# Minibinder design against a helical face of Mediator subunit 15

This site on Mediator of RNA polymerase II transcription subunit 15, from Araneoidea spiders, poses a mixed chemical problem: a binder must cover aliphatic side chains on neighbouring helices while accommodating the charged and polar residues around them.

Target sequence, possibly a single domain: MENMADSQDNAWRTHSFRQNVRAKIEEAIRQSGNPTTKSVGEMENHVFQKAKTREEYLGYVARLIIHVREMSE

Starting 78-residue minibinder: LREFIRELFRLIGRIKGDPEDKQLARDFISAAARSRSRREFRVYLRAAMLLIKSSVPSDPGLAREFRRLFRRLRRRYL

Predicted complex (target, then binder):
């Protein structure tokens, strides 16, 4: 197990972290009651490719979650 | 703000659920605390509150505590 602070800075790139993010986006869509034709994987991958840092990734994810929830009544 | 964050973390610790879900909510709260703009702060805080709502179990006491805290947060910061 790594004990480096840099491992925390890179944790957002892991498959486990990204799958959890995708699950949260799916839950937000389910809670909105609005089906979407857009793939959650494609939405998440788009923000992942745009992000250069952990903070940017979390910011894009937060905005995406808010966006899909605002599609609900 | 630090007082609200401590209360949020304490209540999140009481959620019975997947540790990764709880950690994501904590990550958003931490990002809000480090944000440099009011707009960025509000985005992170709202996202954290939404994640917590979907993660809180049927525990009516815990859910009530979160609702009280969220009302205070919305009044003060949102």
């Amino acid at each position: 197990m790594e004990n480096m602070a840099d491992s925390q800075d890179n944790a957002w790139r892991t498959h486990s972290f990204r799958q959890n993010v995708r699950a949260k986006i799916e839950e937000a869509i389910r809670q909105s009651g609005n089906p979407t034709t857009k793939s959650v994987g494609e939405m998440e991958n788009h923000v992942f490719q745009k992000a250069k840092t952990r903070e940017e990734y979390l910011g894009y994810v937060a905005r995406l979650i808010i966006h899909v929830r605002e599609m609900s009544e | 703000l630090r007082e609200f964050i401590r209360e949020l973390f304490r209540l999140i610790g009481r959620i019975k659920g997947d540790p990764e879900d709880k950690q994501l909510a904590r990550d958003f709260i931490s990002a809000a605390a480090r944000s440099r703009s009011r707009r960025e702060f509000r985005v992170y805080l709202r996202a954290a509150m939404l994640l917590i709502k979907s993660s809180v179990p049927s525990d009516p006491g815990l859910a009530r505590e979160f609702r009280r805290l969220f009302r205070r947060l919305r009044r003060r910061y949102l």

All structures and outcomes here are computed predictions, with no experiment to confirm them. Each candidate is compared with the template, the best design so far, and mutations always refer to the binder.

## Helix 3 and its neighbours on helix 2

With Val43Tyr, in helix 3, computed binding goes down. Valine rests against target Ala62 and Arg63, whereas the tyrosine variant cannot be placed reliably. The ring may be too bulky for this spot.

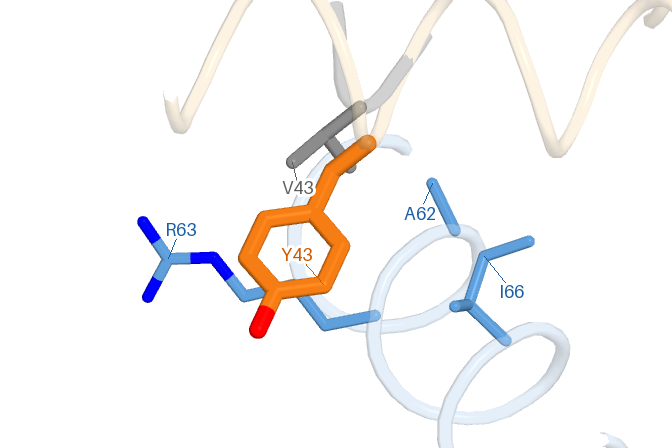
Val43Tyr, with the old side chain in gray, the new one in orange and target Ala62, Arg63 and Ile66 in blue. Here and below, any dashes link polar atoms that lie close in one sampled model; some don't hold up in repeat predictions, and the text doesn't count them.

Ala47Ser, one turn along, reduces predicted binding. Alanine touches target Ala62 and Ile66, and serine leaves the binding mode uncertain. A hydroxyl probably gains little here in return for shedding its water.

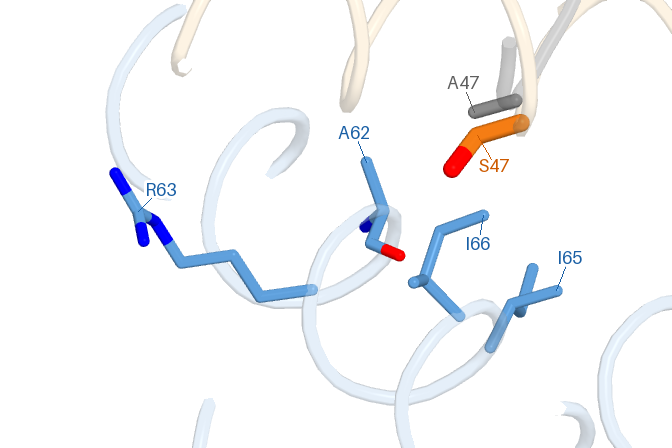
Ala47Ser beside target Ala62, Arg63, Ile65 and Ile66.

Leu50Ile, further along helix 3, greatly improves the modelled interface and gives the new template. Isoleucine keeps leucine's contacts with target Ile66 and Arg69 and adds Ile65. Binder Leu51 now also reaches target Ile65, and binder Asp27 meets target Leu58. Branching closer to the backbone seems to fit this hydrophobic surface better.

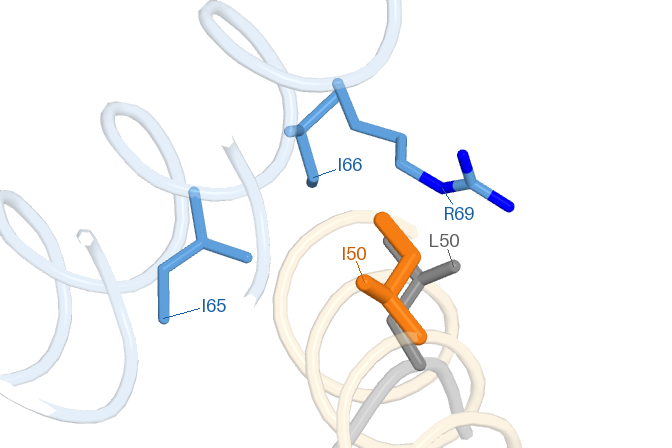
Leu50Ile against target Ile65, Ile66 and Arg69.

For Val43Ala/Arg46Lys/Leu51Lys, computed binding goes down sharply. In the template, Val43 contacts target Ala62 and Arg63, Arg46 lies on target Ile66 and pairs with Glu70, and Leu51 touches target Lys24 and Ile65. No dependable complex emerges for the variant. Lost packing and repulsion from target Lys24 are both plausible causes.

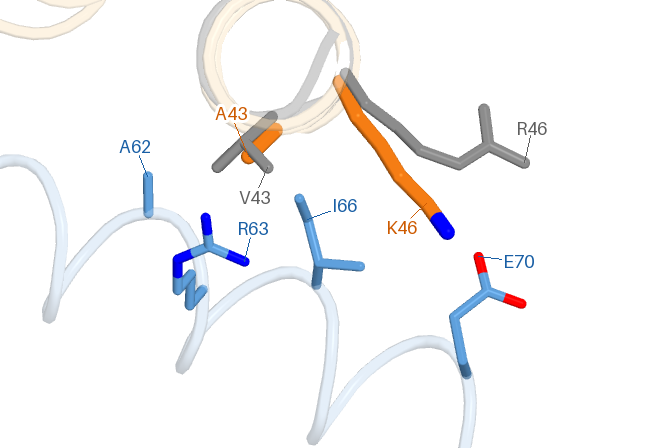
Val43Ala/Arg46Lys, overlaid on the earlier pose, near target Ala62, Arg63, Ile66 and Glu70.

Leu24Val, in helix 2, makes the modelled interface deteriorate badly. Leucine reaches target Val21 and Lys24, while the variant has no well-defined position. Valine is probably too short to span the gap.

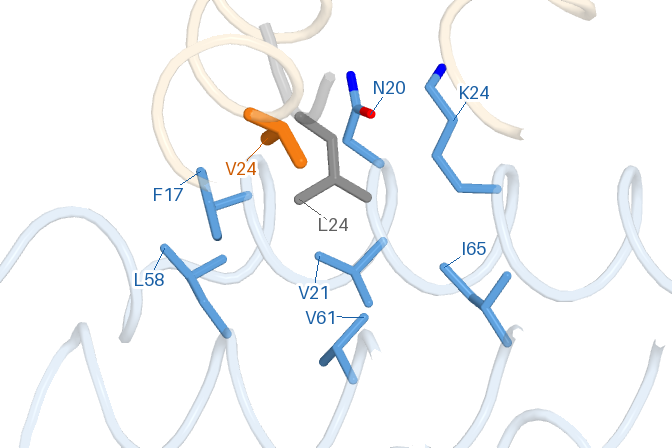
Leu24Val among target residues including Phe17, Val21, Lys24 and Val61.

Predicted binding is greatly reduced by Phe28Arg/Val43Asp/Ala47Val. Binder Phe28 covers target Leu58, Val61, Ala62 and Ile65, with binder Val43 and Ala47 meeting the same alanine. The variant docks unconvincingly, perhaps because it brings charges to a nonpolar patch and crowds position 47.

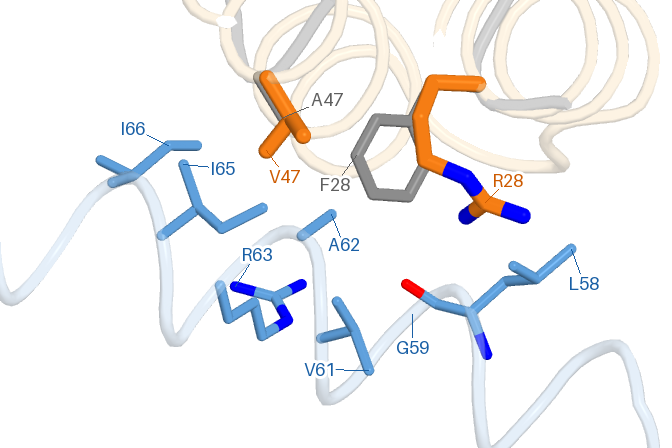
Phe28Arg/Ala47Val, overlaid on the earlier pose, near target Leu58, Val61, Ala62, Ile65 and Ile66.

## Along helix 3, from edge to centre

Pro57Arg, at the end of helix 3, improves predicted binding and is carried forward. Proline has no lasting partner, whereas arginine lies against target Gln31, and binder Ser54 gains a hydrogen bond to target Glu27. These additions apparently outweigh the contacts lost between binder Val43 and target Ala62 and between binder Leu51 and target Ile65.

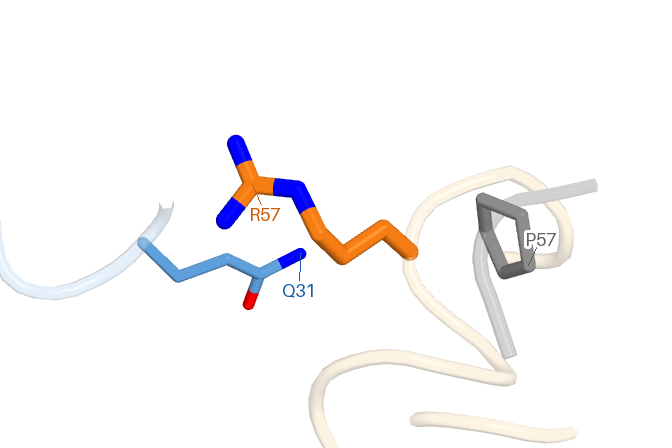
Pro57Arg next to target Gln31.

With Tyr44Phe/Ala47Gly/Phe70Ala, computed binding goes up, and all three enter the template. Phe44 stays on target Leu58 and Gly59, but lacks tyrosine's contact with Ala62 and its hydrogen bonds to the Glu55 and Gly59 backbone. Gly47 loses target Ala62 and only grazes Ile66, and binder Ser54 stops packing against target Glu27. Position 70, in helix 4, has no stable target contact in either form. These contacts do not explain the gain.

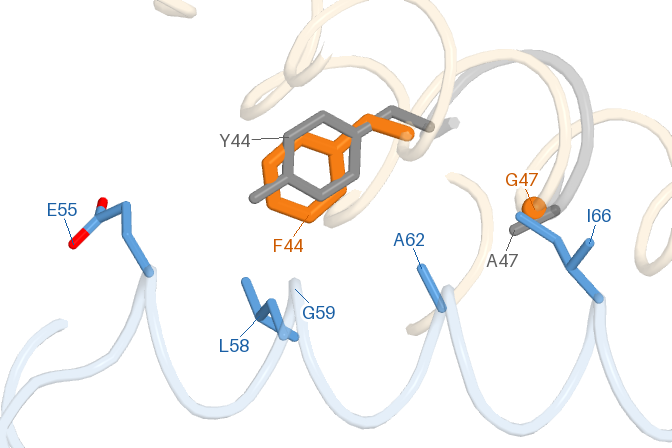
Tyr44Phe/Ala47Gly with target Glu55, Leu58, Gly59, Ala62 and Ile66.

The modelled interface deteriorates severely with Gln23Glu/Ile50Met/Leu51Glu. Glu23 gains a contact with target Phe17, and Glu51 replaces packing against target Lys24 with a salt bridge. However, binder Met50 and Phe28 both lose target Ile65, and binder Leu24 loses target Val21. The new ion pair seems poor compensation for that hydrophobic packing.

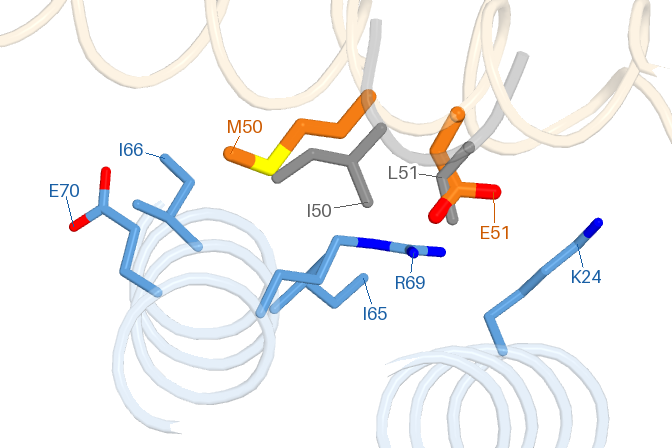
Ile50Met/Leu51Glu near target Lys24, Ile65, Ile66 and Arg69.

Val43Thr leaves predicted binding essentially unchanged, so the template keeps valine. Packing against target Arg63 gives way to glancing contacts with Gly59, Ala62, Arg63 and Ile66. Threonine's similar shape may be why it is tolerated.

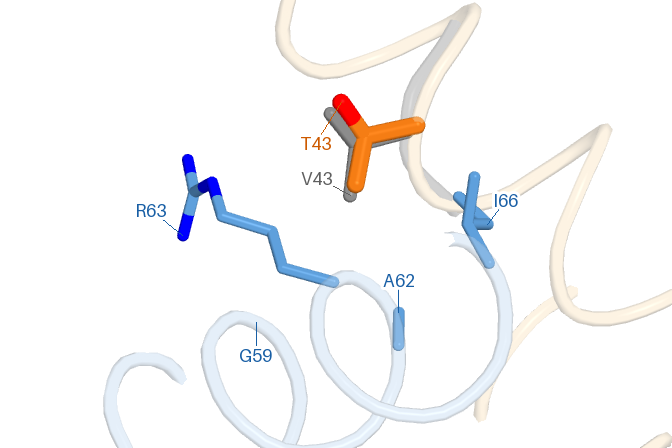
Val43Thr beside target Gly59, Ala62, Arg63 and Ile66.

## Helix 2 and the polar rim

Computed binding goes down with Glu20Asn/Asp27Thr/Phe28Met, all in helix 2. Binder position 20 goes from brushing target Asn20 to making a backbone hydrogen bond with it. Thr27 keeps target Leu58 but loses the salt bridge to Arg54, and Met28 retains only target Val61 and Ala62. Those losses probably dominate, although binder Gln23 and Leu51 pick up target Phe17 and Ile65, respectively.

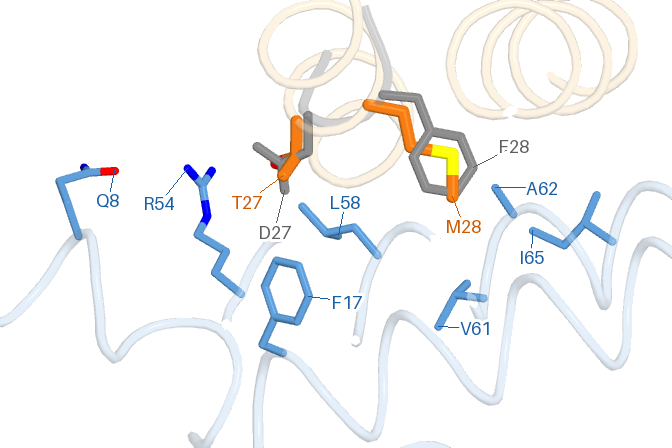
Asp27Thr/Phe28Met among target residues including Arg54, Leu58, Val61, Ala62 and Ile65.

Gly17Glu/Asp21Gln/Ser54Asp improves the modelled interface and becomes the template. In the loop before helix 2, Glu17 forms a salt bridge with target Lys24 where glycine has no steady partner, and Gln21 preserves a backbone hydrogen bond to that lysine. Asp54 trades serine's hydrogen bond to target Glu27 for packing against Glu27 and Gln31 and a salt bridge to Arg69. Either new ion pair could contribute.

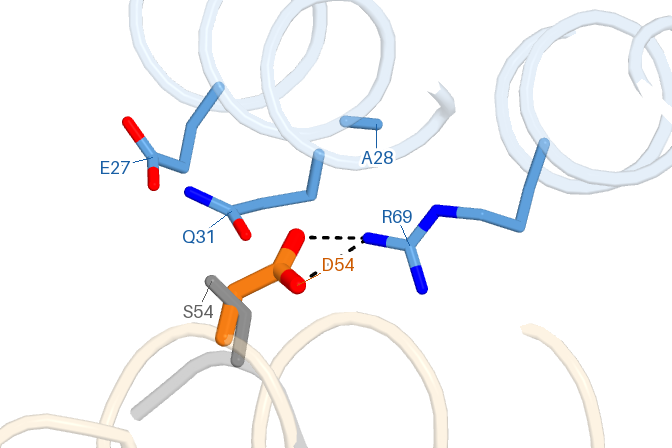
Ser54Asp with target Glu27, Ala28, Gln31 and Arg69.

Arg46Ile, in helix 3, reduces predicted binding. Both side chains lie on target Ile66, but only arginine pairs with target Glu70, which suggests that this salt bridge matters.

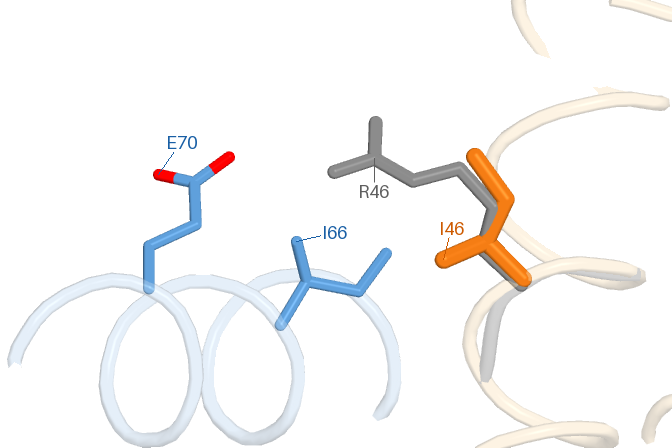
Arg46Ile beside target Ile66 and Glu70.

## Around target Leu58 and Gly59

After Phe44Asn, computed binding holds about level and the template stands. The ring sits on target Leu58, Gly59 and, in this template, Ala62. Asparagine merely skims the first two, while binder Val43 regains target Ala62. An aromatic ring thus appears dispensable here.

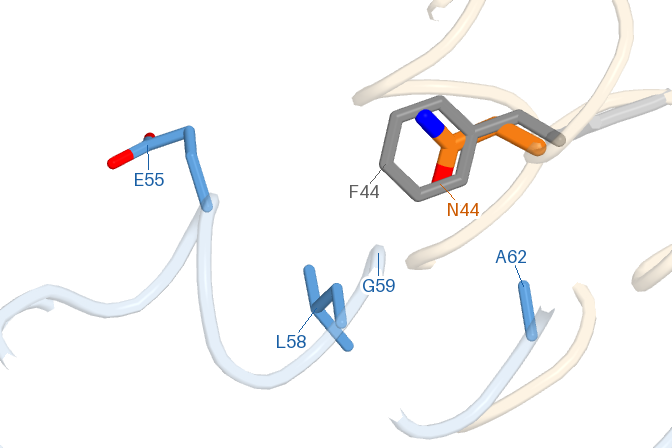
Phe44Asn near target Glu55, Leu58, Gly59 and Ala62.

Phe44Met/Ile50Tyr/Asp54Tyr reduces predicted binding drastically. The variant has no trustworthy placement, so its contacts are unknown. Besides replacing the ring at 44, it puts bulky tyrosines where Ile50 fits against target Ile65 and Ile66 and where Asp54 pairs with target Arg69. Crowding and loss of that charge are plausible causes.

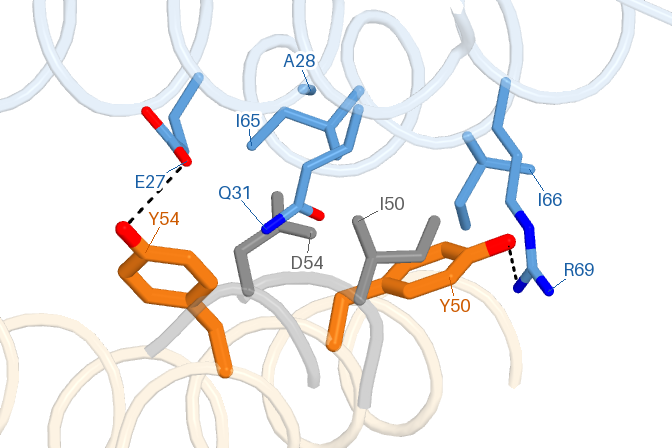
Ile50Tyr/Asp54Tyr near target Glu27, Gln31, Ile65, Ile66 and Arg69.

With Glu17Leu/Glu20Asn/Phe44Trp, predicted binding is about the same, and the candidate is not kept. Tryptophan covers the same target residues as phenylalanine. Leu17 loses the salt bridge to target Lys24, binder Asn20 loses the hydrogen bond to target Ser16, and binder Phe28 slips off target Ile65. Either these losses cost little or the larger ring offsets them.

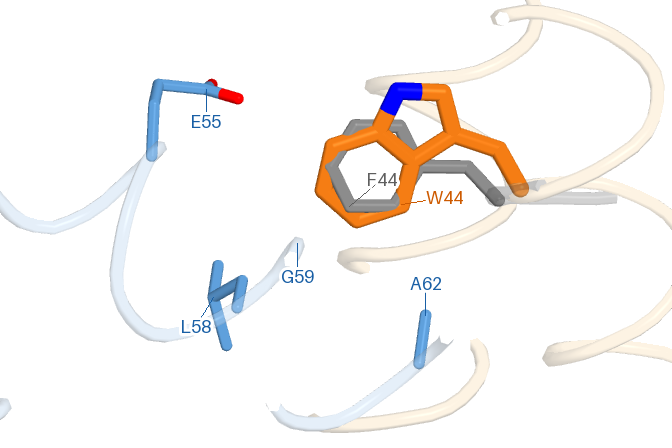
Phe44Trp against target Glu55, Leu58, Gly59 and Ala62.

## Around target Ser16 and Phe17

Glu20Lys/Leu51Arg/Pro57's successor mutation Arg57Ser sends computed binding down steeply. In the template, Glu20 hydrogen-bonds to target Ser16 and Asn20, Leu51 rests on target Lys24, and Arg57 hydrogen-bonds to target Gln31. The variant's position is unresolved. Added positive charge near target Lys24 may contribute, as may lost hydrogen bonds.

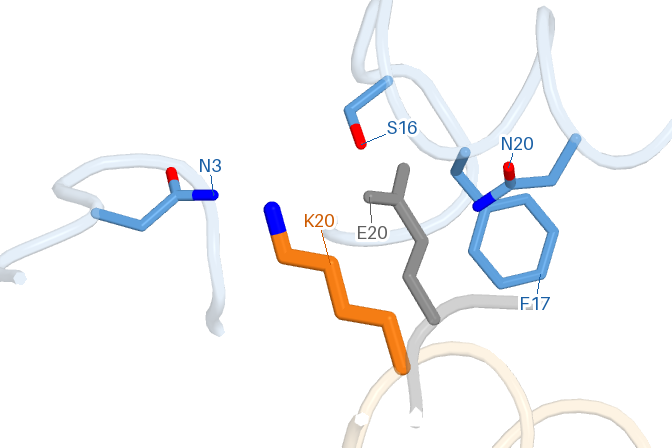
Glu20Lys with target Asn3, Ser16, Phe17 and Asn20.

Gln23Asp, in helix 2, leaves predicted binding practically unchanged and is not adopted. Neither side chain holds a persistent target contact, which probably explains the indifference.

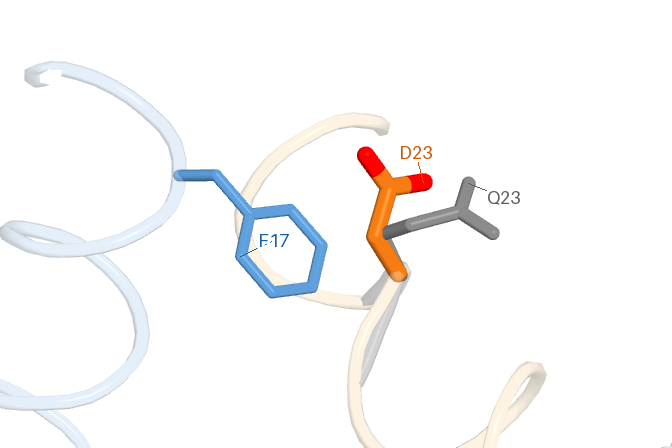
Gln23Asp near target Phe17.

## The whole interface

The best design carries Gly17Glu/Asp21Gln/Tyr44Phe/Ala47Gly/Leu50Ile/Ser54Asp/Pro57Arg/Phe70Ala. Its interface is modelled with confidence, and its predicted binding is greatly improved over the start.

Its sequence: LREFIRELFRLIGRIKEDPEQKQLARDFISAAARSRSRREFRVFLRGAMILIKDSVRSDPGLAREFRRLARRLRRRYL

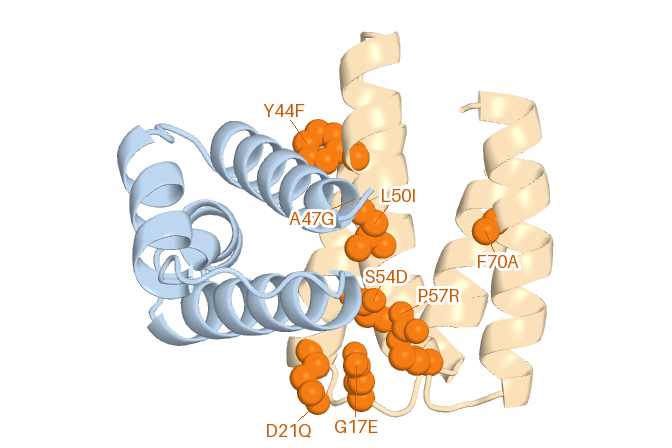
The final complex, with the target in pale blue, the binder in pale orange and side chains that differ from the start as orange spheres.

The predictions favor a closely fitted hydrophobic centre: binder Ile50 on target Ile65 and Ile66, Phe28 across target Leu58, Val61, Ala62 and Ile65, and Leu24 reaching target Val21. Beside it, they prefer compact valine or threonine at binder position 43 and glycine or alanine at 47, while 44 is more permissive.

At the rim, they favor binder Arg46 opposite target Glu70 and Arg57 against target Gln31. Acidic residues at binder positions 17, 27 and 54 complement target Lys24, Arg54 and Arg69, respectively, although none is tested alone and the one at 17 appears replaceable.

The predictions argue against shortening binder Leu24, placing tyrosine at 43 or serine at 47, and removing the charge at 46. On the weaker evidence of combined mutations, they also disfavor charges at 28 or 51 and longer or bulkier side chains at 50.